# Reading a nanobody interface through its mutations

The target is a DUF3718 domain-containing protein from Alteromonadaceae, possibly just one domain of it.

Target sequence: MKKSTLVFIGAVSAFTFAPASFADINDDLANICTIVKNDDKSELRKKLRDVQNNYRLRLGDYYTGISCGGNSLIRYAMENGSTETGTYMIKRMGVSELTAAEKDGMPLQDWAQNNGYIESEIGKELLARIN

The binder is a nanobody of 119 residues.

Starting sequence: EVQLVESGGGLVQPGGSLRLSCAASGFTYNNPASSWVRQAPGKGLEWVSYISGDGSTINYADSVKGRFTISRDNSKNTLYLQMNSLRAEDTASYYCARLQYDGSFLFVWGQGTLVTVSS

Predicted starting complex, target first:
């Protein structure tokens, strides 16, 4: 006797299902702007490691969804002089991600030059990474 | 509305192969990073593989390295998992997953496709 083998082939019609056991990524990322503003590299490293462990995501996978006072995380680091966290984030992202146009259509290099940050330590790290 | 549909599961003998597909629709732009996750009967979720949006970064769980290959075809908005040298312990429901953003982050999962490895 064969019990029915249920092969579920279907659309995810229930966006409302989110596994509770996966912790809410929004909660895990809620303080990331403060961590960067305070230039707390050890806490940033721990945060990125926790996100990787919980969700298997790299910084570049959620970077474009983060806004800190209207800026991306790396722009925010440049504005706040957050050298340790700023350079750390650049080392954790791919060249294609670092050279892509950000939300306002402007890549990081152009924005940093236009806003006077290209000669900062973060700007130097960016240039070393993408060239 | 974002949708993920897994397919390609079935019954296969140990040592056999299957190719899973995950068709995505409803995304507004670029192909986000994607993962395969599996759940064996009575067990918790186990991450299987990851591929970045441009395909340049790929990772595997140790349990599947050398046997499984993740890939993507961004022109078809489709994620693949080629599974070779299948073992009984690979028996599970396989889900693809992506991170969606529309003002906040939300994980999107498909309904899964069942893979049974049995003689």
């Amino acid at each position: 006797m064969k019990k029915s083998t249920l092969v579920f082939i279907g659309a995810v019609s229930a966006f409302t299902f989110a596994p509770a056991s996966f912790a809410d990524i929004n909660d895990d990322l809620a303080n990331i702007c403060t961590i960067v503003k305070n230039d707390d590299k050890s806490e940033l490293r721990k945060k990125l490691r926790d996100v990787q462990n919980n969700y298997r995501l790299r910084l570049g996978d959620y970077y474009t969804g983060i806004s800190c006072g209207g800026n991306s995380l790396i722009r925010y680091a440049m504005e706040n002089g957050s050298t340790e966290t700023g350079t750390y984030m650049i080392k954790r992202m791919g060249v294609s991600e670092l050279t892509a146009a950000e939300k306002d259509g402007m890549p990081l290099q152009d924005w940093a030059q236009n806003n006077g940050y290209i000669e900062s330590e973060i700007g130097k790290e960016l240039l070393a990474r993408i060239n | 509305e974002v949708q993920l549909v897994e397919s390609g599961g079935g019954l296969v003998q140990p040592g056999g192969s299957l190719r899973l597909s995950c068709a995505a629709s409803g995304f507004t732009y670029n192909n986000p990073a994607s993962s395969w996750v599996r759940q064996a009967p009575g067990k918790g979720l186990e991450w299987v593989s990851y591929i970045s949006g441009d395909g340049s970064t790929i990772n595997y769980a140790d349990s599947v390295k050398g046997r499984f290959t993740i890939s993507r075809d961004n022109s078809k908005n489709t994620l693949y998992l080629q599974m070779n040298s299948l073992r009984a312990e690979d028996t599970a429901s396989y889900y693809c997953a992506r991170l969606q953003y529309d003002g906040s982050f939300l994980f999107v999962w498909g309904q899964g496709t069942l893979v049974t490895v049995s003689s």

Residues are numbered sequentially along each chain, not by an antibody scheme. The target's site includes helical residues I25, N26, L29, Y55, D61, Y62, G65 and S96, and loop residues R56, L57, R58 and I66. All structures and binding effects here are model predictions, and experiments might show otherwise.

Each candidate is made from the reference, the best design so far, and compared with it. Mutations are always in the binder.

## Q100Y

Q: Q100, in CDR3, has no steady contact with the target. Is the binder predicted to be worse after Q100Y?

A: No, it is predicted to bind about the same, so the reference stays. The pose is different, but tyrosine finds no lasting partner either.

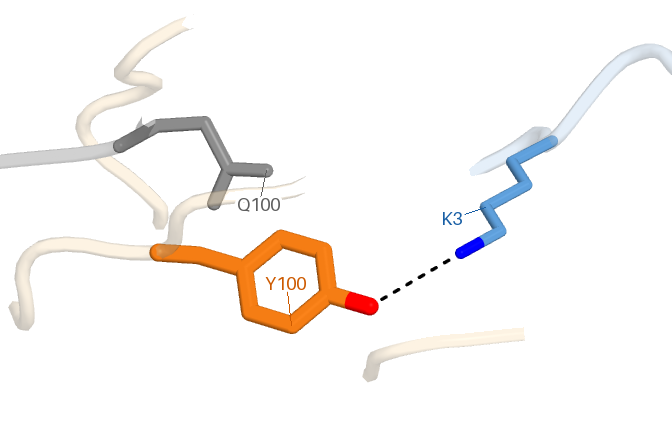
Q100Y near target K3, with the old side chain gray, the new one orange and target residues blue. Throughout, dashed lines are the polar contacts of just the one model drawn; the text counts only contacts that most of the models share.

## L99P

Q: L99, in CDR3, rests against target I25 and L57. Does L99P weaken or strengthen the predicted grip?

A: It weakens it greatly, and the reference stays. No reliable pose emerges. Proline probably cannot reach as leucine does, and may also distort the loop.

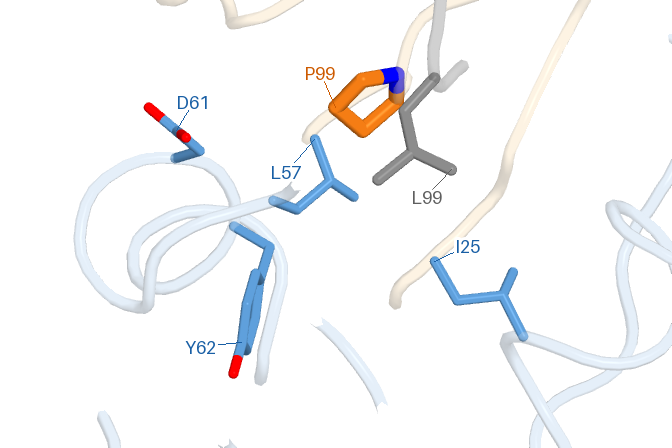
L99P with target I25, L57, D61 and Y62.

## Y101H

Q: Y101, in CDR3, lies against target G65 and hydrogen-bonds to its backbone. Which tag fits the prediction for Y101H: better, worse or tie?

A: Tie, leaving the reference unchanged. Histidine still touches G65 but lacks the hydrogen bond, and as the pose shifts, binder W109 leaves target P19. That bond appears dispensable.

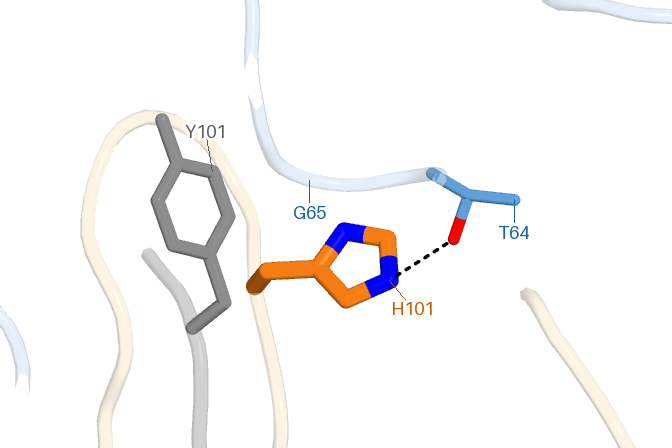
Y101H with target T64 and G65.

## Y50F+T57V+F105N

Q: In CDR2, Y50 touches and hydrogen-bonds to target R58 and D61, while T57 touches R58. F105, in CDR3, contacts target I25, N26, L29, Y62, G65 and I66, and its backbone hydrogen-bonds to N26. Is predicted binding worse after Y50F+T57V+F105N?

A: Yes, far worse, with no dependable pose, so the reference stands. Two hydroxyls vanish beside charged residues, and a polar amide replaces a ring in a greasy patch. The blame cannot be divided.

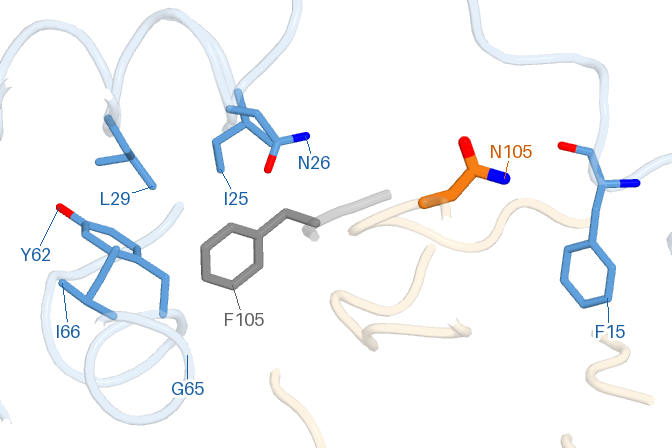
F105N, laid onto the earlier design's pose, with target I25, N26, L29, Y62 and I66.

## Q100Y+Y101F+F107I

Q: In CDR3, Q100 has no steady partner, Y101 touches and hydrogen-bonds to target G65, and F107 leans on target Y55 and L57. Does Q100Y+Y101F+F107I loosen or tighten the modelled grip?

A: It tightens it, and this candidate becomes the reference. Y100 still has no partner, F101 keeps G65 without the hydrogen bond, and I107 touches only Y55. In the shifted pose, binder framework residues L45 and W109 gain target F15, while W109 loses P19 and binder F105 stops packing against N26.

The new hydrophobic contacts may help. Q100Y alone tied, but no single mutation can take the credit.

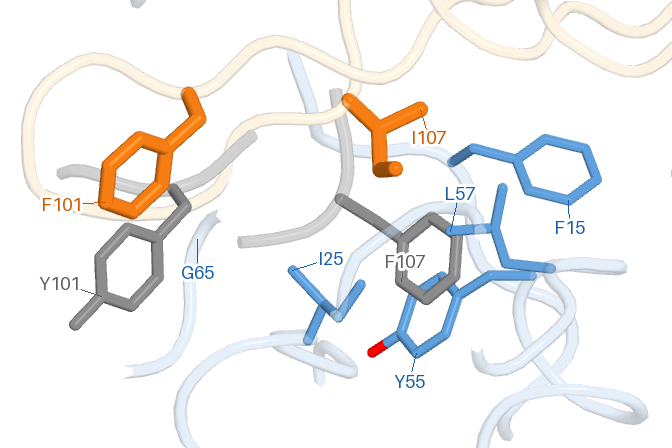
F107I and Y101F with target F15, Y55, L57 and G65.

## L106K

Q: L106, in CDR3, makes no lasting target contact. Is L106K predicted to be better, worse or a tie?

A: Better, and it is carried into the reference. The pose shifts, yet lysine has no steady partner either, so contacts do not explain the gain. A charged side chain may suit a position facing water.

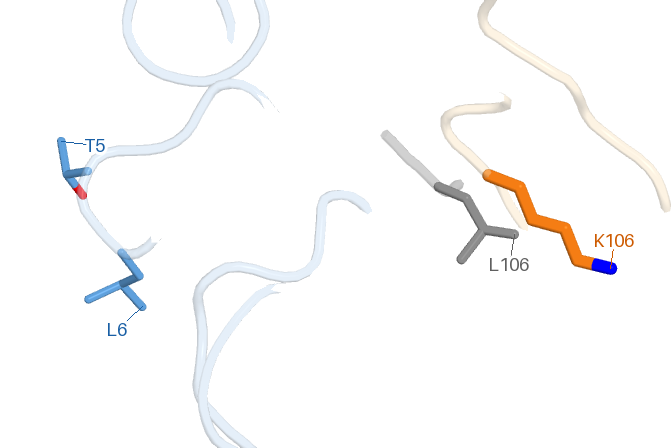
L106K near target T5 and L6.

## L99F+S104D+F105H

Q: In CDR3, L99 now contacts target L57 and Y62, S104 grazes N26, and F105 sits among I25, L29, Y62, G65 and I66. Is the binder expected to be worse after L99F+S104D+F105H?

A: Yes, much worse, and the reference holds. The model cannot place it confidently. Crowding at 99, a new charge at 104 or a more polar ring at 105 could each contribute.

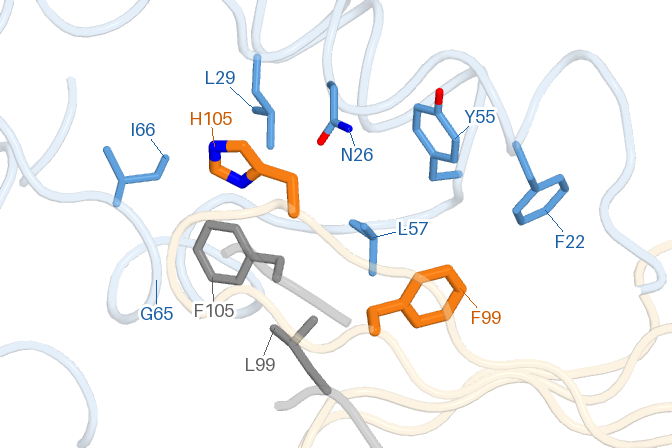
F105H and L99F with target N26, L29, L57, G65 and I66.

## Y50K+L99R+F105T

Q: Y50 bonds to target R58 and D61, L99 meets L57 and Y62, and F105 fills the patch around L29 and I66. Does Y50K+L99R+F105T weaken or strengthen predicted binding?

A: It weakens it sharply, leaving no trustworthy pose, and is dropped. Two positive charges near target R58 and lost hydrophobic bulk are plausible causes, though they cannot be separated here.

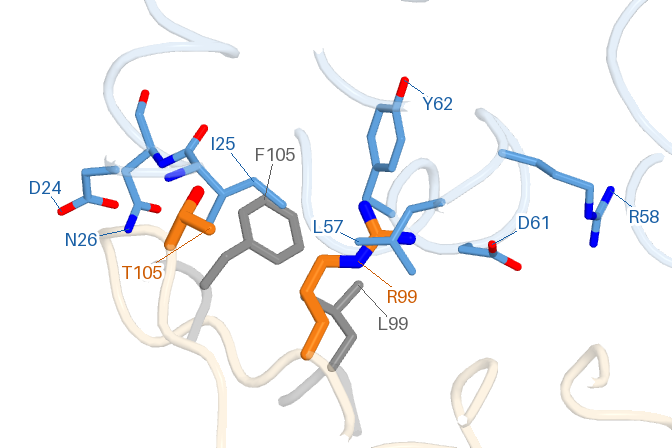
F105T and L99R, laid onto the earlier design's pose, with target I25, L57, R58, D61 and Y62.

## Y50V

Q: Y50 offers target R58 and D61 both a ring to lie against and hydrogen bonds. How would you tag the prediction for Y50V: better, worse or tie?

A: Worse, by a wide margin, so the reference stays. Valine touches only target R56, and the shifted pose brings binder L45 onto target P19. Short and without a hydroxyl, valine apparently cannot serve the charged pair.

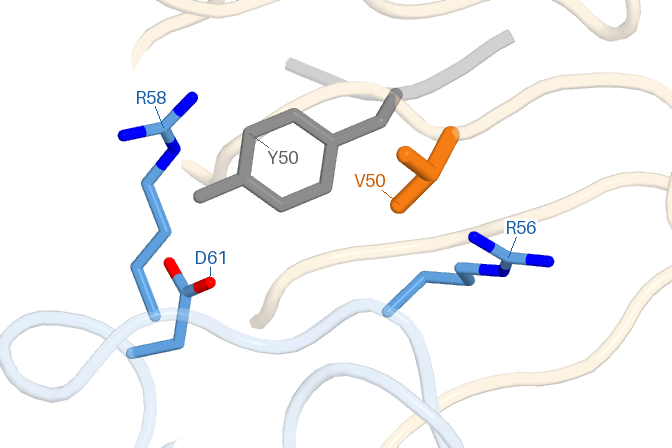
Y50V with target R56, R58 and D61.

## L99A

Q: L99 spans target L57 and Y62. Is computed binding worse after L99A?

A: Yes, far worse, and the mutation is set aside. Alanine keeps L57 but misses Y62, and as the pose moves, binder F105 loses target I66. Leucine's length seems to fill this space and help seat the loop.

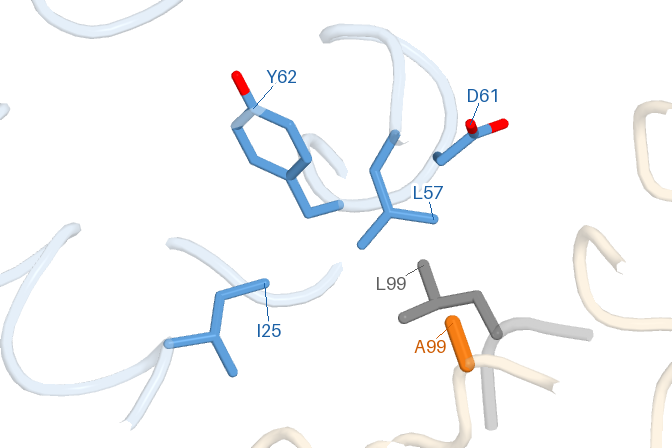
L99A with target I25, L57, D61 and Y62.

## F101Y+S104T+F105G

Q: F101 touches target G65, S104 brushes N26, and F105 occupies the hydrophobic patch. Does F101Y+S104T+F105G weaken or strengthen the expected grip?

A: It weakens it severely, with no credible pose, and the reference remains. Tyrosine was tolerated at 101 in the starting design, so losing the F105 side chain is the leading suspect, although this candidate does not isolate it.

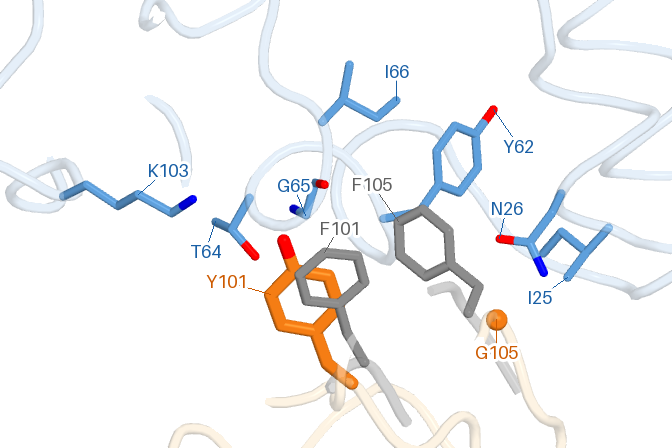
F105G and F101Y, laid onto the earlier design's pose, with target I25, N26, Y62, G65 and I66.

## N31D

Q: N31, in CDR1, has no stable target contact. Better, worse or tie: what is predicted for N31D?

A: Tie, so the reference keeps asparagine. The pose shifts, but aspartate also finds no partner, which may be why its charge matters little.

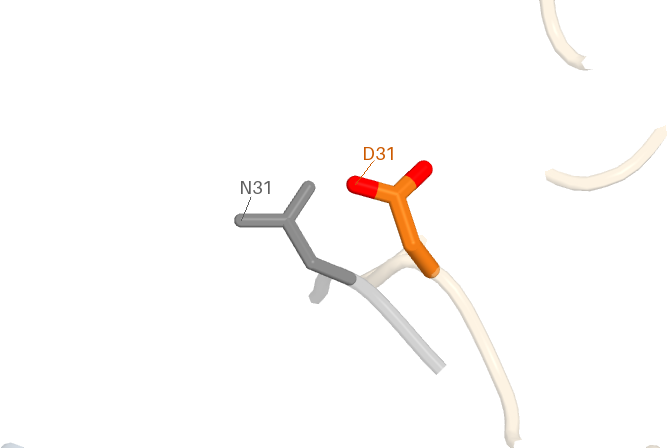
N31D, with no target residue close enough to be drawn.

## Y50L

Q: Y50 hydrogen-bonds to target R58 and D61 and lies against both. Is the binder predicted to be worse after Y50L?

A: Yes, far worse, and the reference is unchanged. No pose is convincing. Leucine is longer than valine yet fares no better, suggesting that hydrophobic bulk cannot replace a hydroxyl-bearing ring.

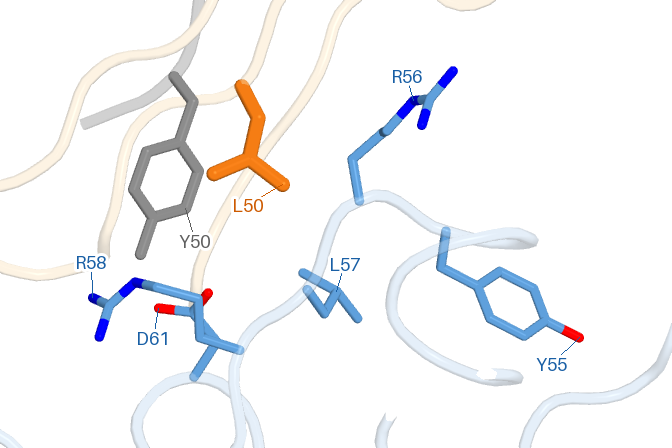
Y50L with target R56, L57, R58 and D61.

## F105Q

Q: The F105 ring contacts target I25, L29, Y62, G65 and I66. Does F105Q loosen or tighten the predicted hold?

A: It loosens it greatly, and is not kept. The binder has no well-defined placement. This mutation isolates position 105, where a flexible polar amide probably suits the largely nonpolar surroundings poorly.

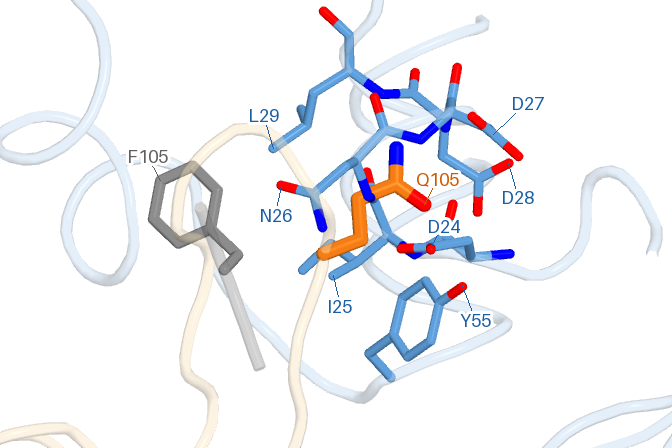
F105Q, laid onto the earlier design's pose, with target I25, N26, L29 and Y55.

## T57R+K106G+I107W

Q: Binder T57 touches target R58, K106 has no steady partner, and I107 rests on target Y55. Which predicted tag goes with T57R+K106G+I107W: better, worse or tie?

A: Worse, and greatly so, which leaves the reference in place. The pose is uncertain. Arginine may repel R58, glycine may loosen CDR3, and tryptophan may crowd Y55, but none is tested alone.

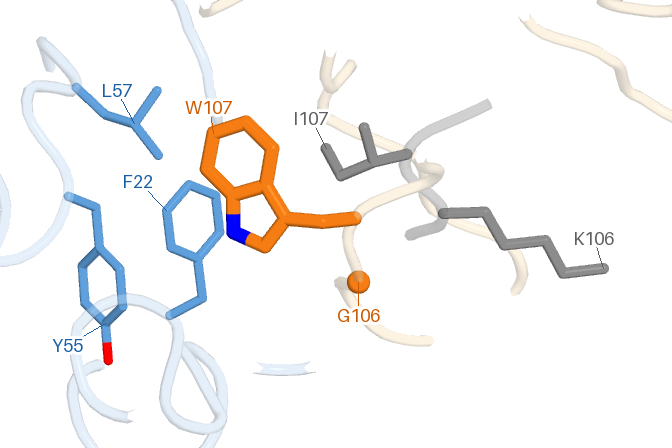
I107W and K106G with target F22, Y55 and L57.

## P32G

Q: P32, in CDR1, has no lasting target contact, though its neighbor A33 touches target D61. Is modelled binding worse after P32G?

A: No, it is predicted to be better, and this candidate becomes the reference. The pose shifts, but glycine gains no steady contact, so any benefit is probably indirect. A freer backbone may let the loops settle.

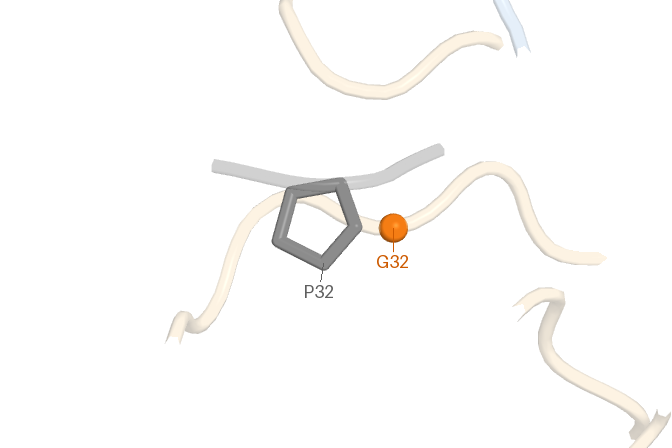
P32G, with no target residue near enough to be drawn.

## Y50I+T57I+F101L

Q: Y50 bonds to target R58 and D61, T57 touches R58, and F101 lies on G65. Does Y50I+T57I+F101L weaken or strengthen the computed grip?

A: It weakens it drastically, with no reliable pose, so the reference stays. Y50I resembles the damaging Y50V and Y50L and could be enough, though the other two mutations may contribute.

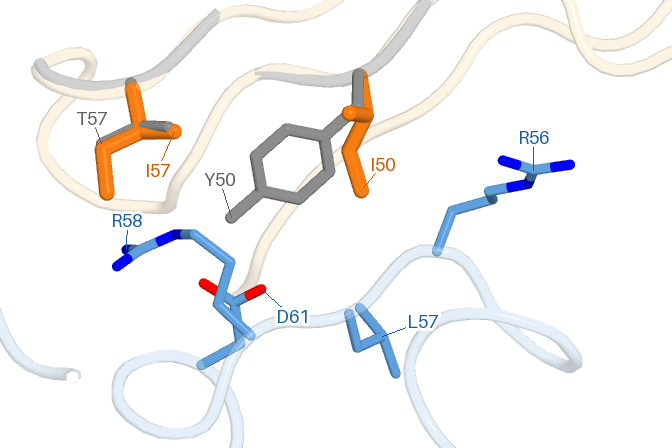
Y50I and T57I, laid onto the earlier design's pose, with target R56, L57, R58 and D61.

## F105V

Q: F105 now contacts target N26, L29, Y62, G65 and I66, with a backbone hydrogen bond to N26. Is F105V predicted to be better, worse or a tie?

A: Worse, though less severely than F105Q, and the reference stands. Valine keeps the backbone bond and touches I25, L29 and G65, but misses Y62 and I66. As the pose shifts, binder F101 gains target Y62 and T64, and binder W109 gains F22.

Meanwhile, binder Y50 and T57 stop packing against R58, and binder D54 loses its hydrogen bond to target S96. Valine seems to have suitable chemistry but too little size.

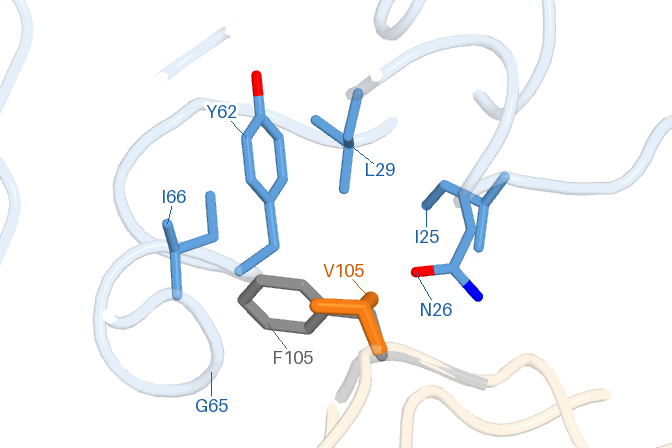
F105V, with the old binder laid onto the new pose, and target I25, N26, L29, Y62, G65 and I66.

## The final design

The best design carries P32G+Q100Y+Y101F+L106K+F107I. It is predicted to bind far better than the start, with a confidently modelled interface.

Final sequence: EVQLVESGGGLVQPGGSLRLSCAASGFTYNNGASSWVRQAPGKGLEWVSYISGDGSTINYADSVKGRFTISRDNSKNTLYLQMNSLRAEDTASYYCARLYFDGSFKIVWGQGTLVTVSS

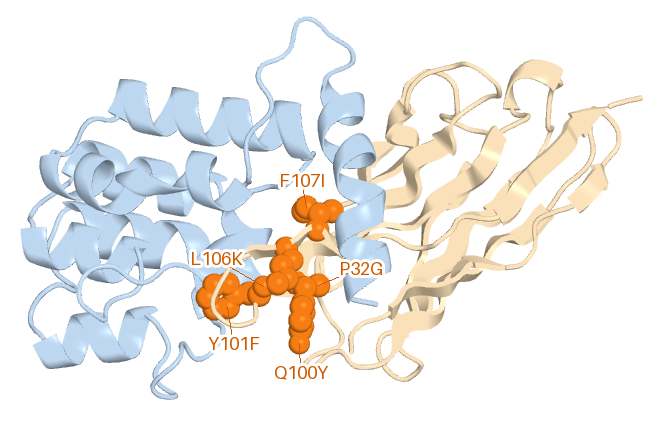
The final complex, with the target pale blue, the binder pale orange and side chains that differ from the start as orange spheres.

## What this target wants

The predictions favor keeping three binder residues. Y50 supplies a ring and hydrogen bonds to target R58 and D61. L99 provides a medium-sized hydrophobic side chain against L57, D61 and Y62. F105 sets a large nonpolar ring among N26, L29, Y62, G65 and I66, while its backbone bonds to N26.

Around them, binder A33 touches target D61, W47 touches R56, T57 touches R58, W109 touches F8, and D54 hydrogen-bonds to S96. Position 101 accepts several rings against G65, with no apparent need for a hydrogen bond, and isoleucine serves at 107 against Y55.

The predictions also favor glycine at 32 and lysine at 106, although neither has a steady target contact. They argue against aliphatic residues at 50, alanine or proline at 99, and small or polar side chains at 105.